Nanobody variants against a UTRA domain-containing protein from Collinsella

Target sequence: MARRRGFTPRTECAVCEQIEADDELSDVSGFPAGSLLTHILRVRYADGKAVGTDESYYLAERVPGLTPEVVNRSVYAYLEGELGMRIVTSKRTITVEGVNDADKANLDLAGYNALAVVRGNAFDAEGIMVEYTETRQIPGFFSLYETAIRPTR

Starting nanobody, numbered sequentially along the chain: QVQLQESGGGLVQAGGSLRLSCAASGRTSSIYQMGWFRQAPGTEREFVAAIYWSTEITYYADSVKGRFTISIDKAKNTVYLQMNSLKPEDTAVYYCAARAHSLTPSGYMYWGQGTQVTVSS

The two are predicted to dock like this:
Amino acid sequence: MARRRGFTPRTECAVCEQIEADDELSDVSGFPAGSLLTHILRVRYADGKAVGTDESYYLAERVPGLTPEVVNRSVYAYLEGELGMRIVTSKRTITVEGVNDADKANLDLAGYNALAVVRGNAFDAEGIMVEYTETRQIPGFFSLYETAIRPTR
Amino acid sequence: QVQLQESGGGLVQAGGSLRLSCAASGRTSSIYQMGWFRQAPGTEREFVAAIYWSTEITYYADSVKGRFTISIDKAKNTVYLQMNSLKPEDTAVYYCAARAHSLTPSGYMYWGQGTQVTVSS
């Protein structure tokens, strides 16, 4: 609030619908085919330019009540606060991939032909996968910071 | 499955206008985004415009911004592309495309057969 300078990011929920996982989504996400999922797609903006998408699938029976209003505030605040869910395992894969036709329809690519892609799964305390995500963004809006601590003997 | 049928292509003089239509049929309740791509001979297919079905949020390629308008008629399961101030560079086969939940997240799209737009100088 006090030190807001430069661009202001904005996220817009373009899709929030329940679907049934087909074989292709099952293969990519790890949800069994036939699973009832809530499909959420958010577009991230920086200074009015669409710079990334966040695509998420939630197991509907474990994560009820996802609406655009909930999604626009915070999905994880809803999971932990309203549903009492504990996310205990999160797995992520980071790749650089060429743009596809969907990216051309969703993003201001600014001449980039490749994107940073983060795919992830999250599991609750019972070991049930409750979330699959795919985040895609232009290279100027992706950074990975890590501090590695060498274990002592 | 989803089937897409384009109409409204044709020959028009530079500076003129055309309106393309694309009617969706089949499992249309699974569609969450529709759009238009185009391909001129010897080139790659390029994005033109897209619209999300429920929110009606729109996106345009820079080359058509201000000249083209995408819109939908949900009752008819139809997307439109109003093309104004046409240039010879807009000459292409225009393809309707749709994304449906059953093919996400692969980025796969259903495609129409295409409709020819020819802009004479």
């Amino acid at each position: 609030m006090a030190r807001r300078r430069g661009f202001t990011p904005r996220t817009e929920c373009a899709v929030c619908e329940q679907i049934e996982a087909d074989d292709e989504l099952s293969d990519v996400s790890g949800f069994p085919a036939g699973s009832l999922l809530t499909h959420i797609l958010r577009v991230r903006y920086a200074d009015g330019k669409a710079v990334g998408t966040d695509e998420s699938y939630y197991l509907a029976e474990r994560v009820p009540g996802l609406t655009p209003e909930v999604v626009n505030r915070s999905v994880y605040a809803y999971l932990e606060g309203e549903l009492g869910m504990r996310i205990v395992t999160s797995k992520r894969t980071i790749t650089v991939e060429g743009v596809n036709d969907a990216d051309k329809a969703n993003l201001d690519l600014a001449g980039y032909n490749a994107l940073a892609v983060v795919r992830g799964n999250a599991f609750d305390a019972e070991g049930i996968m409750v979330e699959y995500t795919e985040t895609r963004q232009i290279p100027g809006f992706f950074s990975l910071y890590e501090t590695a601590i060498r274990p002592t003997r | 499955q989803v089937q897409l049928q384009e109409s409204g292509g044709g020959l028009v003089q530079a500076g003129g206008s055309l309106r393309l239509s694309c009617a969706a049929s089949g499992r249309t309740s699974s569609i969450y985004q529709m759009g238009w791509f185009r391909q001129a001979p010897g080139t790659e297919r390029e994005f033109v415009a897209a619209i999300y079905w429920s929110t009606e949020i729109t996106y345009y390629a820079d080359s058509v911004k201000g000249r083209f308008t995408i819109s939908i008629d949900k009752a008819k399961n139809t997307v439109y592309l109003q093309m104004n101030s046409l240039k010879p560079e807009d000459t292409a086969v225009y393809y309707c495309a749709a994304r449906a939940h059953s093919l996400t997240p692969s980025g796969y799209m259903y495609w129409g057969q295409g409709t020819q737009v020819t802009v004479s100088s």

All structures and effects on binding were computed, and none was measured.

1. The first variant carried Y32→F, Y52→W and H101→R. In the starting nanobody, Y32 (CDR1) lay against target V15 and H39. Y52 (CDR2) covered target A14, V15 and L41 and hydrogen-bonded to N106, while H101 (CDR3) hydrogen-bonded to target E17 and H39. The variant scored far below the start, which remained the current lead. No reliable complex emerged. Arginine may have fitted poorly where the compact histidine ring had been.

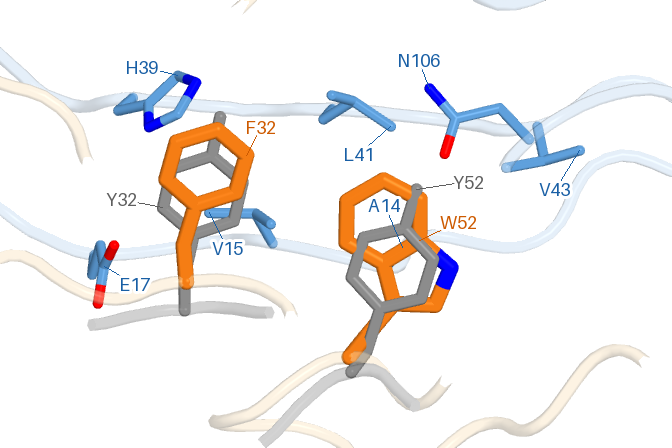
Y52→W and Y32→F near target A14, V15, H39 and N106, with old side chains gray, new ones orange and target residues blue. In every panel, a dashed line is a polar contact in that particular model; some don't hold up in repeat predictions, and the text doesn't count them.

2. Y32→F and Y52→W were next combined with the CDR3 edits P105→R and M109→F. P105 had rested on target L25 and V28, and M109 on target D101. The set was predicted to stabilize the complex and became the current lead. F32 kept the tyrosine's partners, W52 covered the same nonpolar patch, and R105 only grazed target V28. F109 reached target A102 as well as D101. The larger rings may have buried more surface. The result also cast suspicion on H101→R in variant 1, without isolating it.

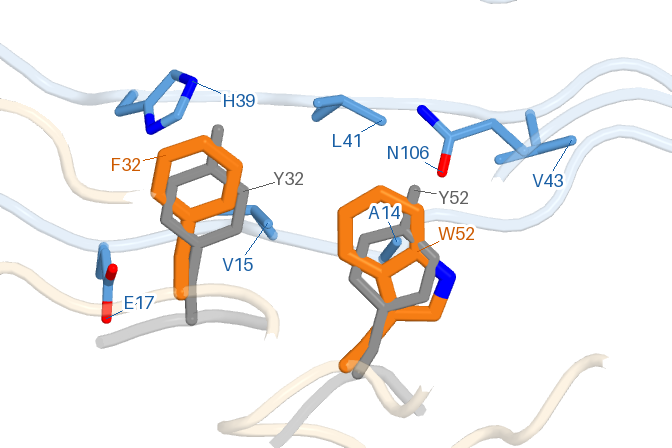
Y52→W and Y32→F beside target A14, V15, H39, L41 and N106.

3. This variant combined F32→W, R99→L and S102→T. F32 touched target V15 and H39, R99 (CDR3) formed a salt bridge with target E55, and S102 brushed target D22 and E24. The edits were predicted to be highly damaging. The complex could not be modelled with confidence. Leucine cannot form the salt bridge, and tryptophan may have crowded position 32.

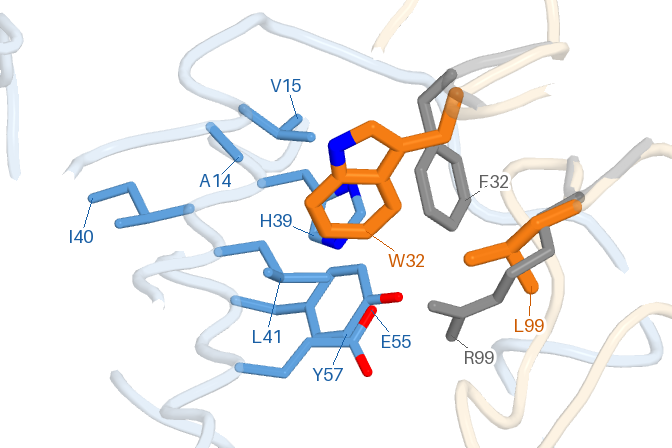
F32→W and R99→L, overlaid on the earlier design's pose, near target V15, H39 and E55.

4. R27→F, F32→Y, A50→L and T55→Y edited CDR1 and CDR2. R27 paired with target D22, F32 met target V15 and H39, binder A50 just reached target A105, and T55 sat on target A14. The variant scored far below the current lead and gave no dependable pose. Y32 had been accommodated in the start, so the lost charge pair or the bulk at 50 and 55 seemed likelier causes.

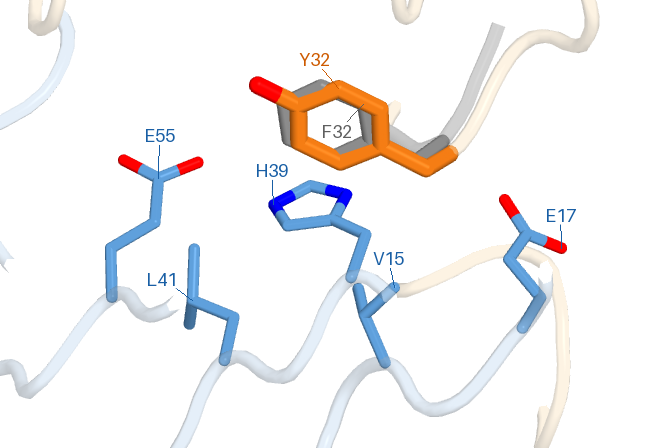
F32→Y with target V15, E17, H39, L41 and E55.

5. I57→L in CDR2 came with G107→M in CDR3. I57 leaned on target E12, and G107 lightly touched target N100, D101 and A102. Predicted to be advantageous, the pair was carried forward into the current lead. Both new side chains made only faint contacts, which did not explain the gain. The nanobody had moved, however: W52 reached target V43 in place of V15, R99 hydrogen-bonded to target N106, and Q33 switched from that residue to the backbone of target A105.

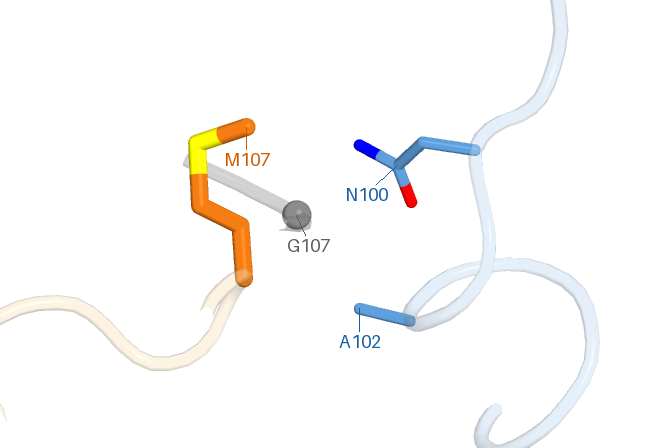
G107→M next to target N100 and A102.

6. Q33→A, T104→S and Y108→G shortened three side chains. Q33 (CDR1) hydrogen-bonded to the backbone of target A105. In CDR3, T104 touched target I19 and hydrogen-bonded to D22 and Y57, while Y108 hydrogen-bonded to target E24. The variant was predicted to destabilize the complex severely. Its placement was uncertain, perhaps because two hydrogen-bonding groups and some packing surface went at once.

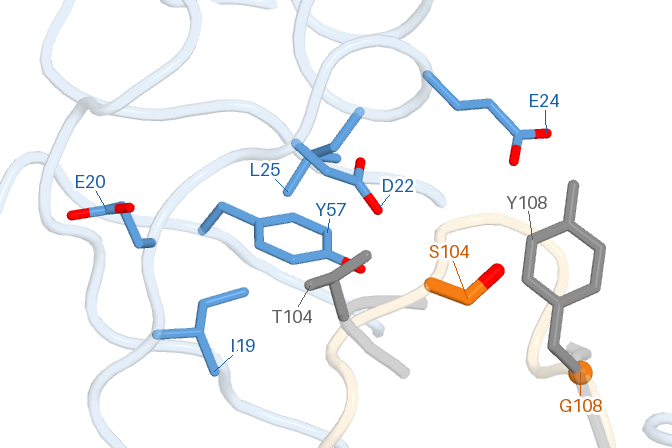
T104→S and Y108→G, superimposed on the earlier design's pose, near target I19, D22, E24 and Y57.

7. The edits were Y59→F, H101→Y, T104→E and S106→L. Y59 (CDR2) skimmed target A105, L107 and D108, and H101 touched target E17. T104 hydrogen-bonded to target D22, and S106 to target E55. The score fell far below the current lead's, with no credible binding mode. Glutamate may have been repelled by this acidic surface, and leucine lacked the serine's hydroxyl.

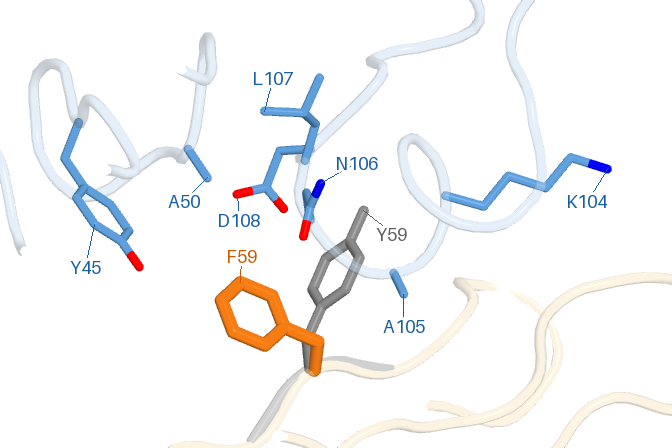
Y59→F, placed on the earlier design's pose, beside target A105, L107 and D108.

8. Y59→H was combined with R99→L and Y108→F. Y59 was loosely engaged near target A105, R99 touched target A102 and hydrogen-bonded to N106, and Y108 hydrogen-bonded to target E24. Together they were predicted to be very damaging. In an altered pose, H59 settled against target A105 and D108 and hydrogen-bonded to the backbone of L107, but L99 and F108 had no lasting partners. The losses in CDR3 probably outweighed the histidine's new contacts.

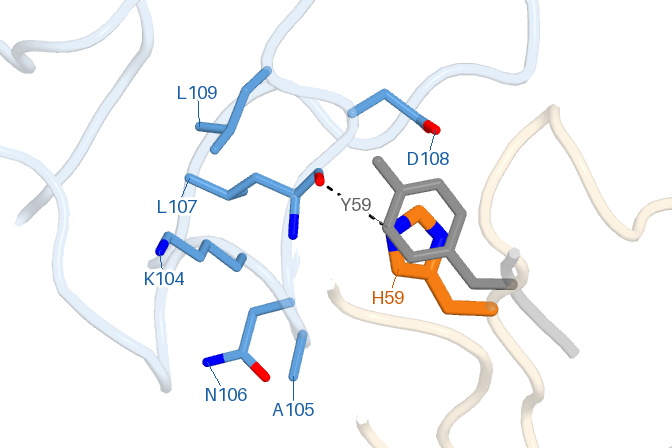
Y59→H along target residues K104 to L109.

9. Y59→H returned with F32→G and Y108→R. F32 lay on target V15 and L41, Y59 grazed target A105, L107 and D108, and Y108 met target E24. This variant scored above the current lead and replaced it. Neither G32 nor R108 held a persistent contact, but H59 spanned target A105 to D108 and again bonded to the L107 backbone. As the nanobody repositioned, W52 regained target V15 and L41, and Q33 its bond to target N106. The smaller histidine ring may have suited this stretch. Since Y108 proved dispensable here, R99→L became the main suspect in variant 8.

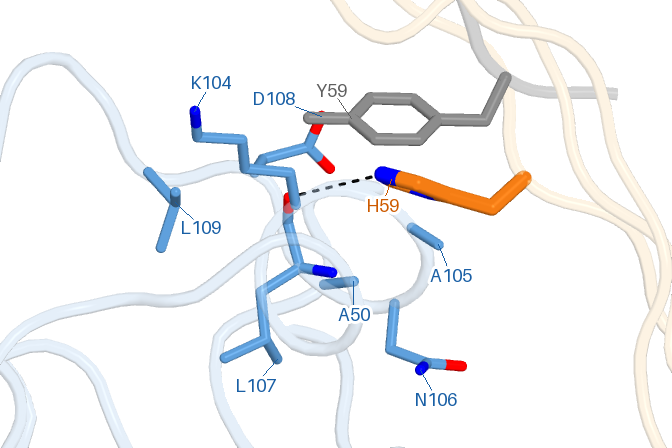
Y59→H with target A105, N106, L107 and D108.

10. W52→Y, H59→Y and M107→G restored starting residues, alongside T104→S. W52 covered target A14, V15, L41 and N106, and H59 bonded to the target L107 backbone. T104 now lay against target V28 and Y57 and hydrogen-bonded to E55, while M107 touched target N100, A102 and R136. The variant was predicted to destabilize the complex greatly. In a changed pose, Y59 bonded to target D108, but Y52 lacked V15, S104 touched only E24, and G107 made little contact. Reduced nonpolar packing was a plausible cause.

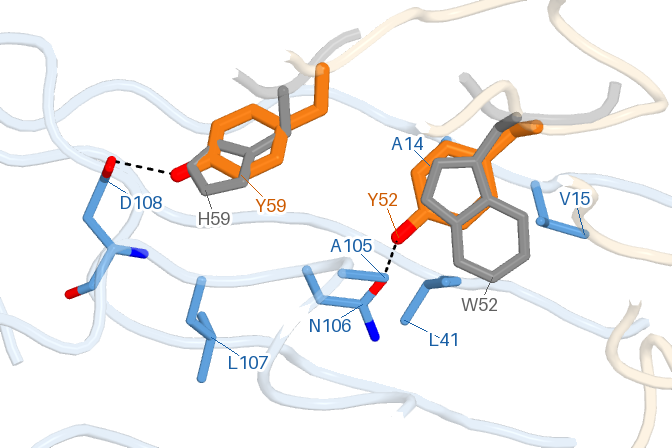
H59→Y and W52→Y near target A14, V15, L41 and A105 to D108.

11. Q33→D was paired with S106→G. Q33 hydrogen-bonded to target N106, and S106 by now only brushed target E24. The pair scored far below the current lead. The nanobody shifted, D33 found no stable partner, G106 grazed target I19, and W52 lost target N106. Aspartate may have been too short to replace the glutamine, and glycine may have loosened CDR3.

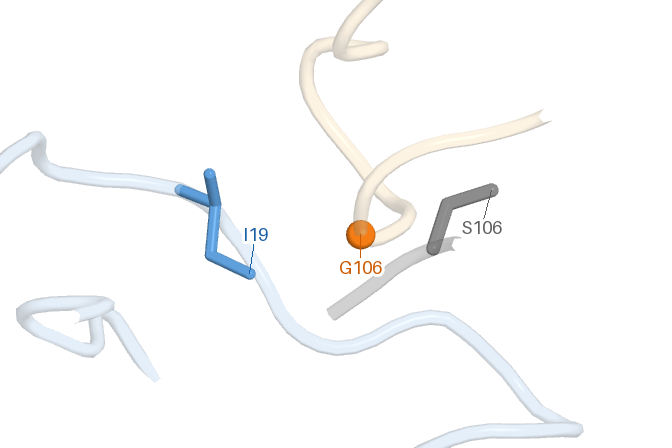
S106→G near target I19, with the old binder overlaid on the new pose.

12. T55→R and L57→P were neighbouring CDR2 edits. T55 hydrogen-bonded to the backbone of target C13 and A14, and L57 contacted target E12, A14 and V43. They were predicted to be damaging, though less so than the other rejected sets. R55 kept the C13 bond and reached target P68 but lost the A14 bond, and P57 no longer reached V43. A short hydroxyl-bearing residue and a longer aliphatic one probably matched this strand edge better.

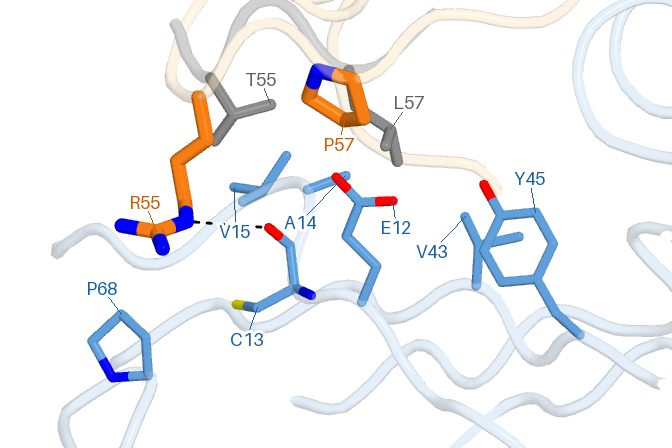
T55→R and L57→P beside target E12, C13, A14, V43 and P68.

13. Q33→W, W52→F, H101→W and L103→Y all placed aromatic residues. Q33 and W52 both hydrogen-bonded to target N106, and H101 made only glancing contacts. L103 (CDR3) sat on target L41 and T53, with its backbone bonded to E55. The variant scored far below the current lead and could not be placed reliably. Added bulk may have caused crowding, and phenylalanine has no ring NH to offer target N106.

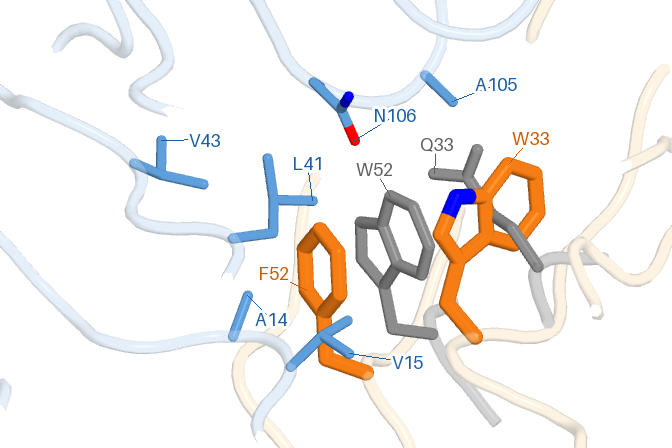
W52→F and Q33→W among target A14, V15, L41 and N106.

14. L57→Q and M107→R made two nonpolar positions polar. L57 touched target E12, A14 and V43, and M107 touched target N100, A102 and R136. A large destabilization of the complex was predicted. Q57 retained only E12, and W52 lost its bond to target N106. R107 kept N100 but lay close to target R119 and R136. Charge repulsion and lost packing probably both contributed, showing that this largely acidic site also had a basic corner.

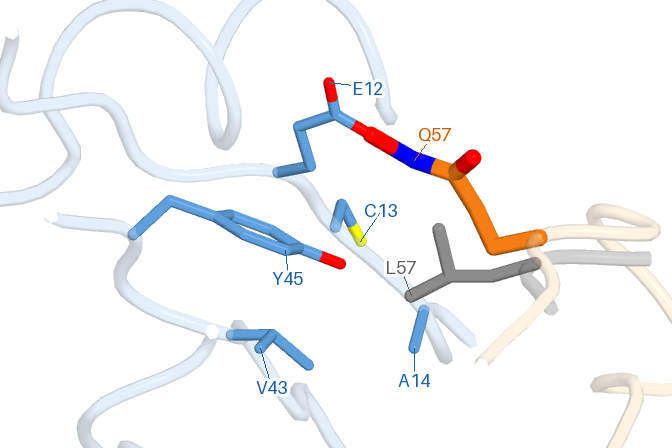
L57→Q next to target E12, A14 and V43.

15. R99→Q, S102→F and L103→F all fell in CDR3. R99 touched target A102, S102 hydrogen-bonded to target E55 and Y57, and L103 met target L41, T53 and E55. The set was predicted to be strongly damaging. Q99 kept A102, but F102 exchanged the hydrogen bonds for contact with target L25 and Y57, and F103 retained only L41. The bonds from W52 to target N106 and from K65 to target D108 also disappeared. The rings likely disrupted the polar pairing around target E55.

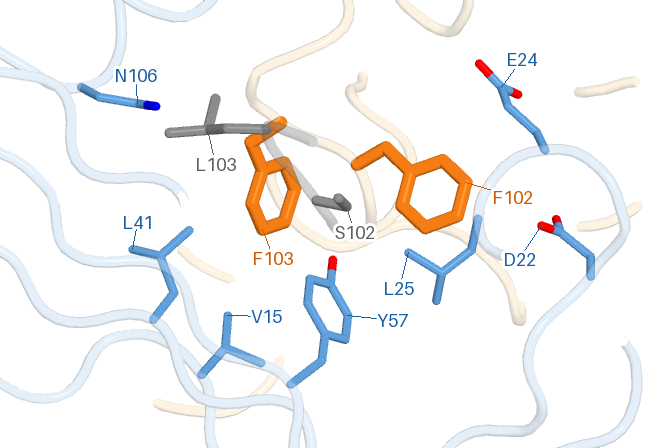
L103→F and S102→F near target L25, L41 and Y57.

16. This variant carried R99→L, L103→F, T104→D and R105→N. R99 touched target A102, L103 and T104 both bonded to target E55, and R105 formed a salt bridge with target D22 while resting on E24 and L25. It scored far below the current lead, without a trustworthy pose. Removing two positive charges and adding a negative one probably suited the nearby target carboxylates poorly.

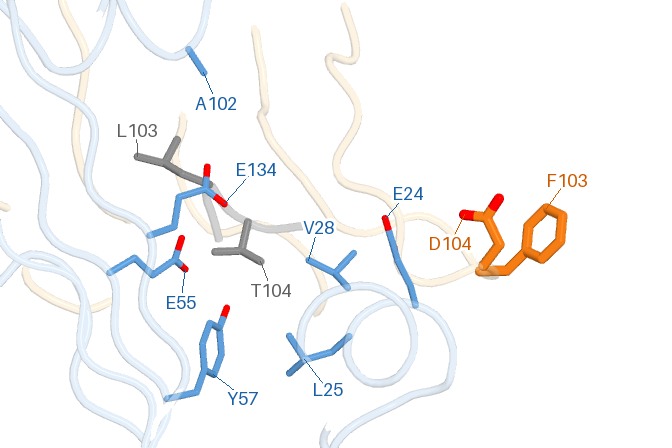
T104→D and L103→F, set on the earlier design's pose, near target E24, V28, E55 and Y57.

17. L103→R was paired with F109→L. L103 lay on target L41 and T53, and F109 on target D101 and A102. The prediction was a sharply destabilized complex. R103 formed a salt bridge with target E24 but gave up the leucine's contacts, including the backbone bond to E55. L109 only grazed D101, and T104 lost target V28. The new charge pair apparently did not repay the lost packing.

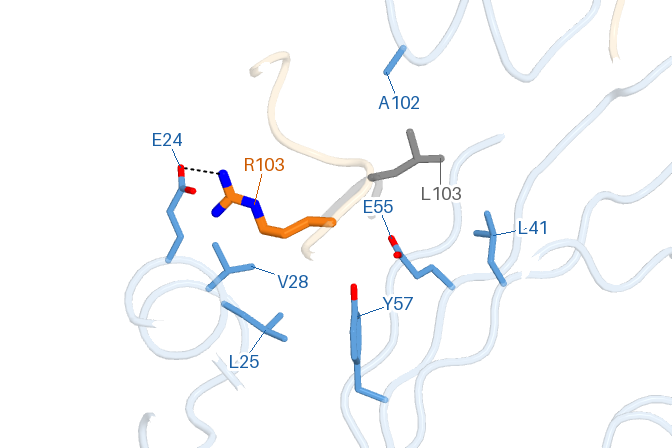
L103→R among target E24, L25, V28, L41 and E55.

18. The edits were Q33→H, H59→L, S102→K and R105→H. Q33 hydrogen-bonded to target N106, H59 to the target L107 backbone, and S102 to target E55 and Y57, while R105 paired with target D22. The variant was predicted to be severely damaging, and no convincing complex formed in the model. Disturbing four polar anchors together was the likely reason, though none could be singled out.

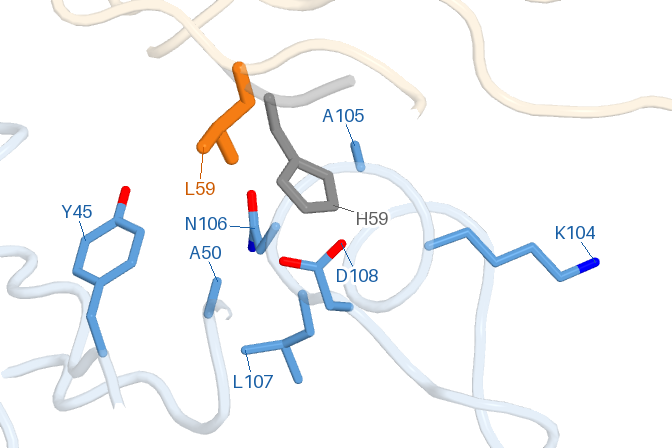
H59→L against target residues K104 to D108.

Variant 9 was the best design overall and scored far above the start, with a confidently predicted interface. It carried Y32→G, Y52→W, I57→L, Y59→H, P105→R, G107→M, Y108→R and M109→F.

Final nanobody: QVQLQESGGGLVQAGGSLRLSCAASGRTSSIGQMGWFRQAPGTEREFVAAIWWSTELTHYADSVKGRFTISIDKAKNTVYLQMNSLKPEDTAVYYCAARAHSLTRSMRFYWGQGTQVTVSS

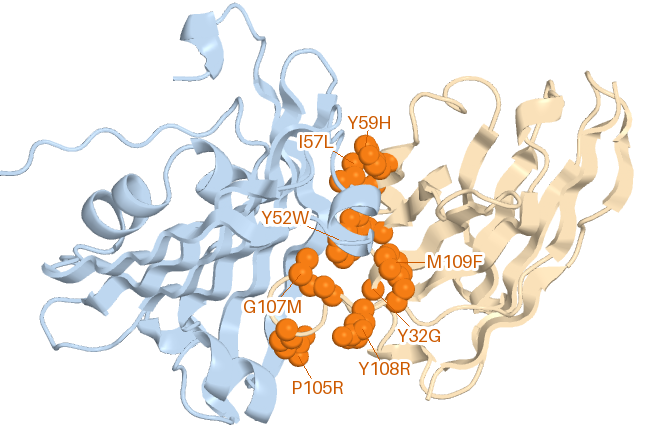
The whole final complex, with the target pale blue, the binder pale orange and side chains that differ from the start as orange spheres.

Because edits always came in groups, the preferences at single positions remain inferences. In CDR2, the predictions favored a large aromatic with a hydrogen-bond donor at 52, covering target A14, V15 and L41 and sharing target N106 with binder Q33. They also favored threonine at 55 for the target C13 and A14 backbone, leucine at 57 for target V43, and histidine at 59 for the target L107 backbone.

In CDR3, they favored small hydroxyl-bearing residues at 102 and 104 around target E55 and Y57, with leucine at 103 on target L41 and T53. Arginine suited 105, near target D22, and every variant that replaced R99 scored far lower. Uncharged, nonpolar M107 and F109 covered target N100 to A102. The unedited framework added F37 and R45 against target D101, F47 against target K104 and A105, and salt bridges from D62 and K65 to target K49 and D108, respectively. Positions 32 and 108 needed no direct contact.

The predictions disfavored sets that put an acid at 104, a positive charge at 107 near target R119 and R136, or bulkier residues at 101 to 103. They also disfavored trading away the hydrogen bonds to target E55 and N106, even for new packing or a new salt bridge.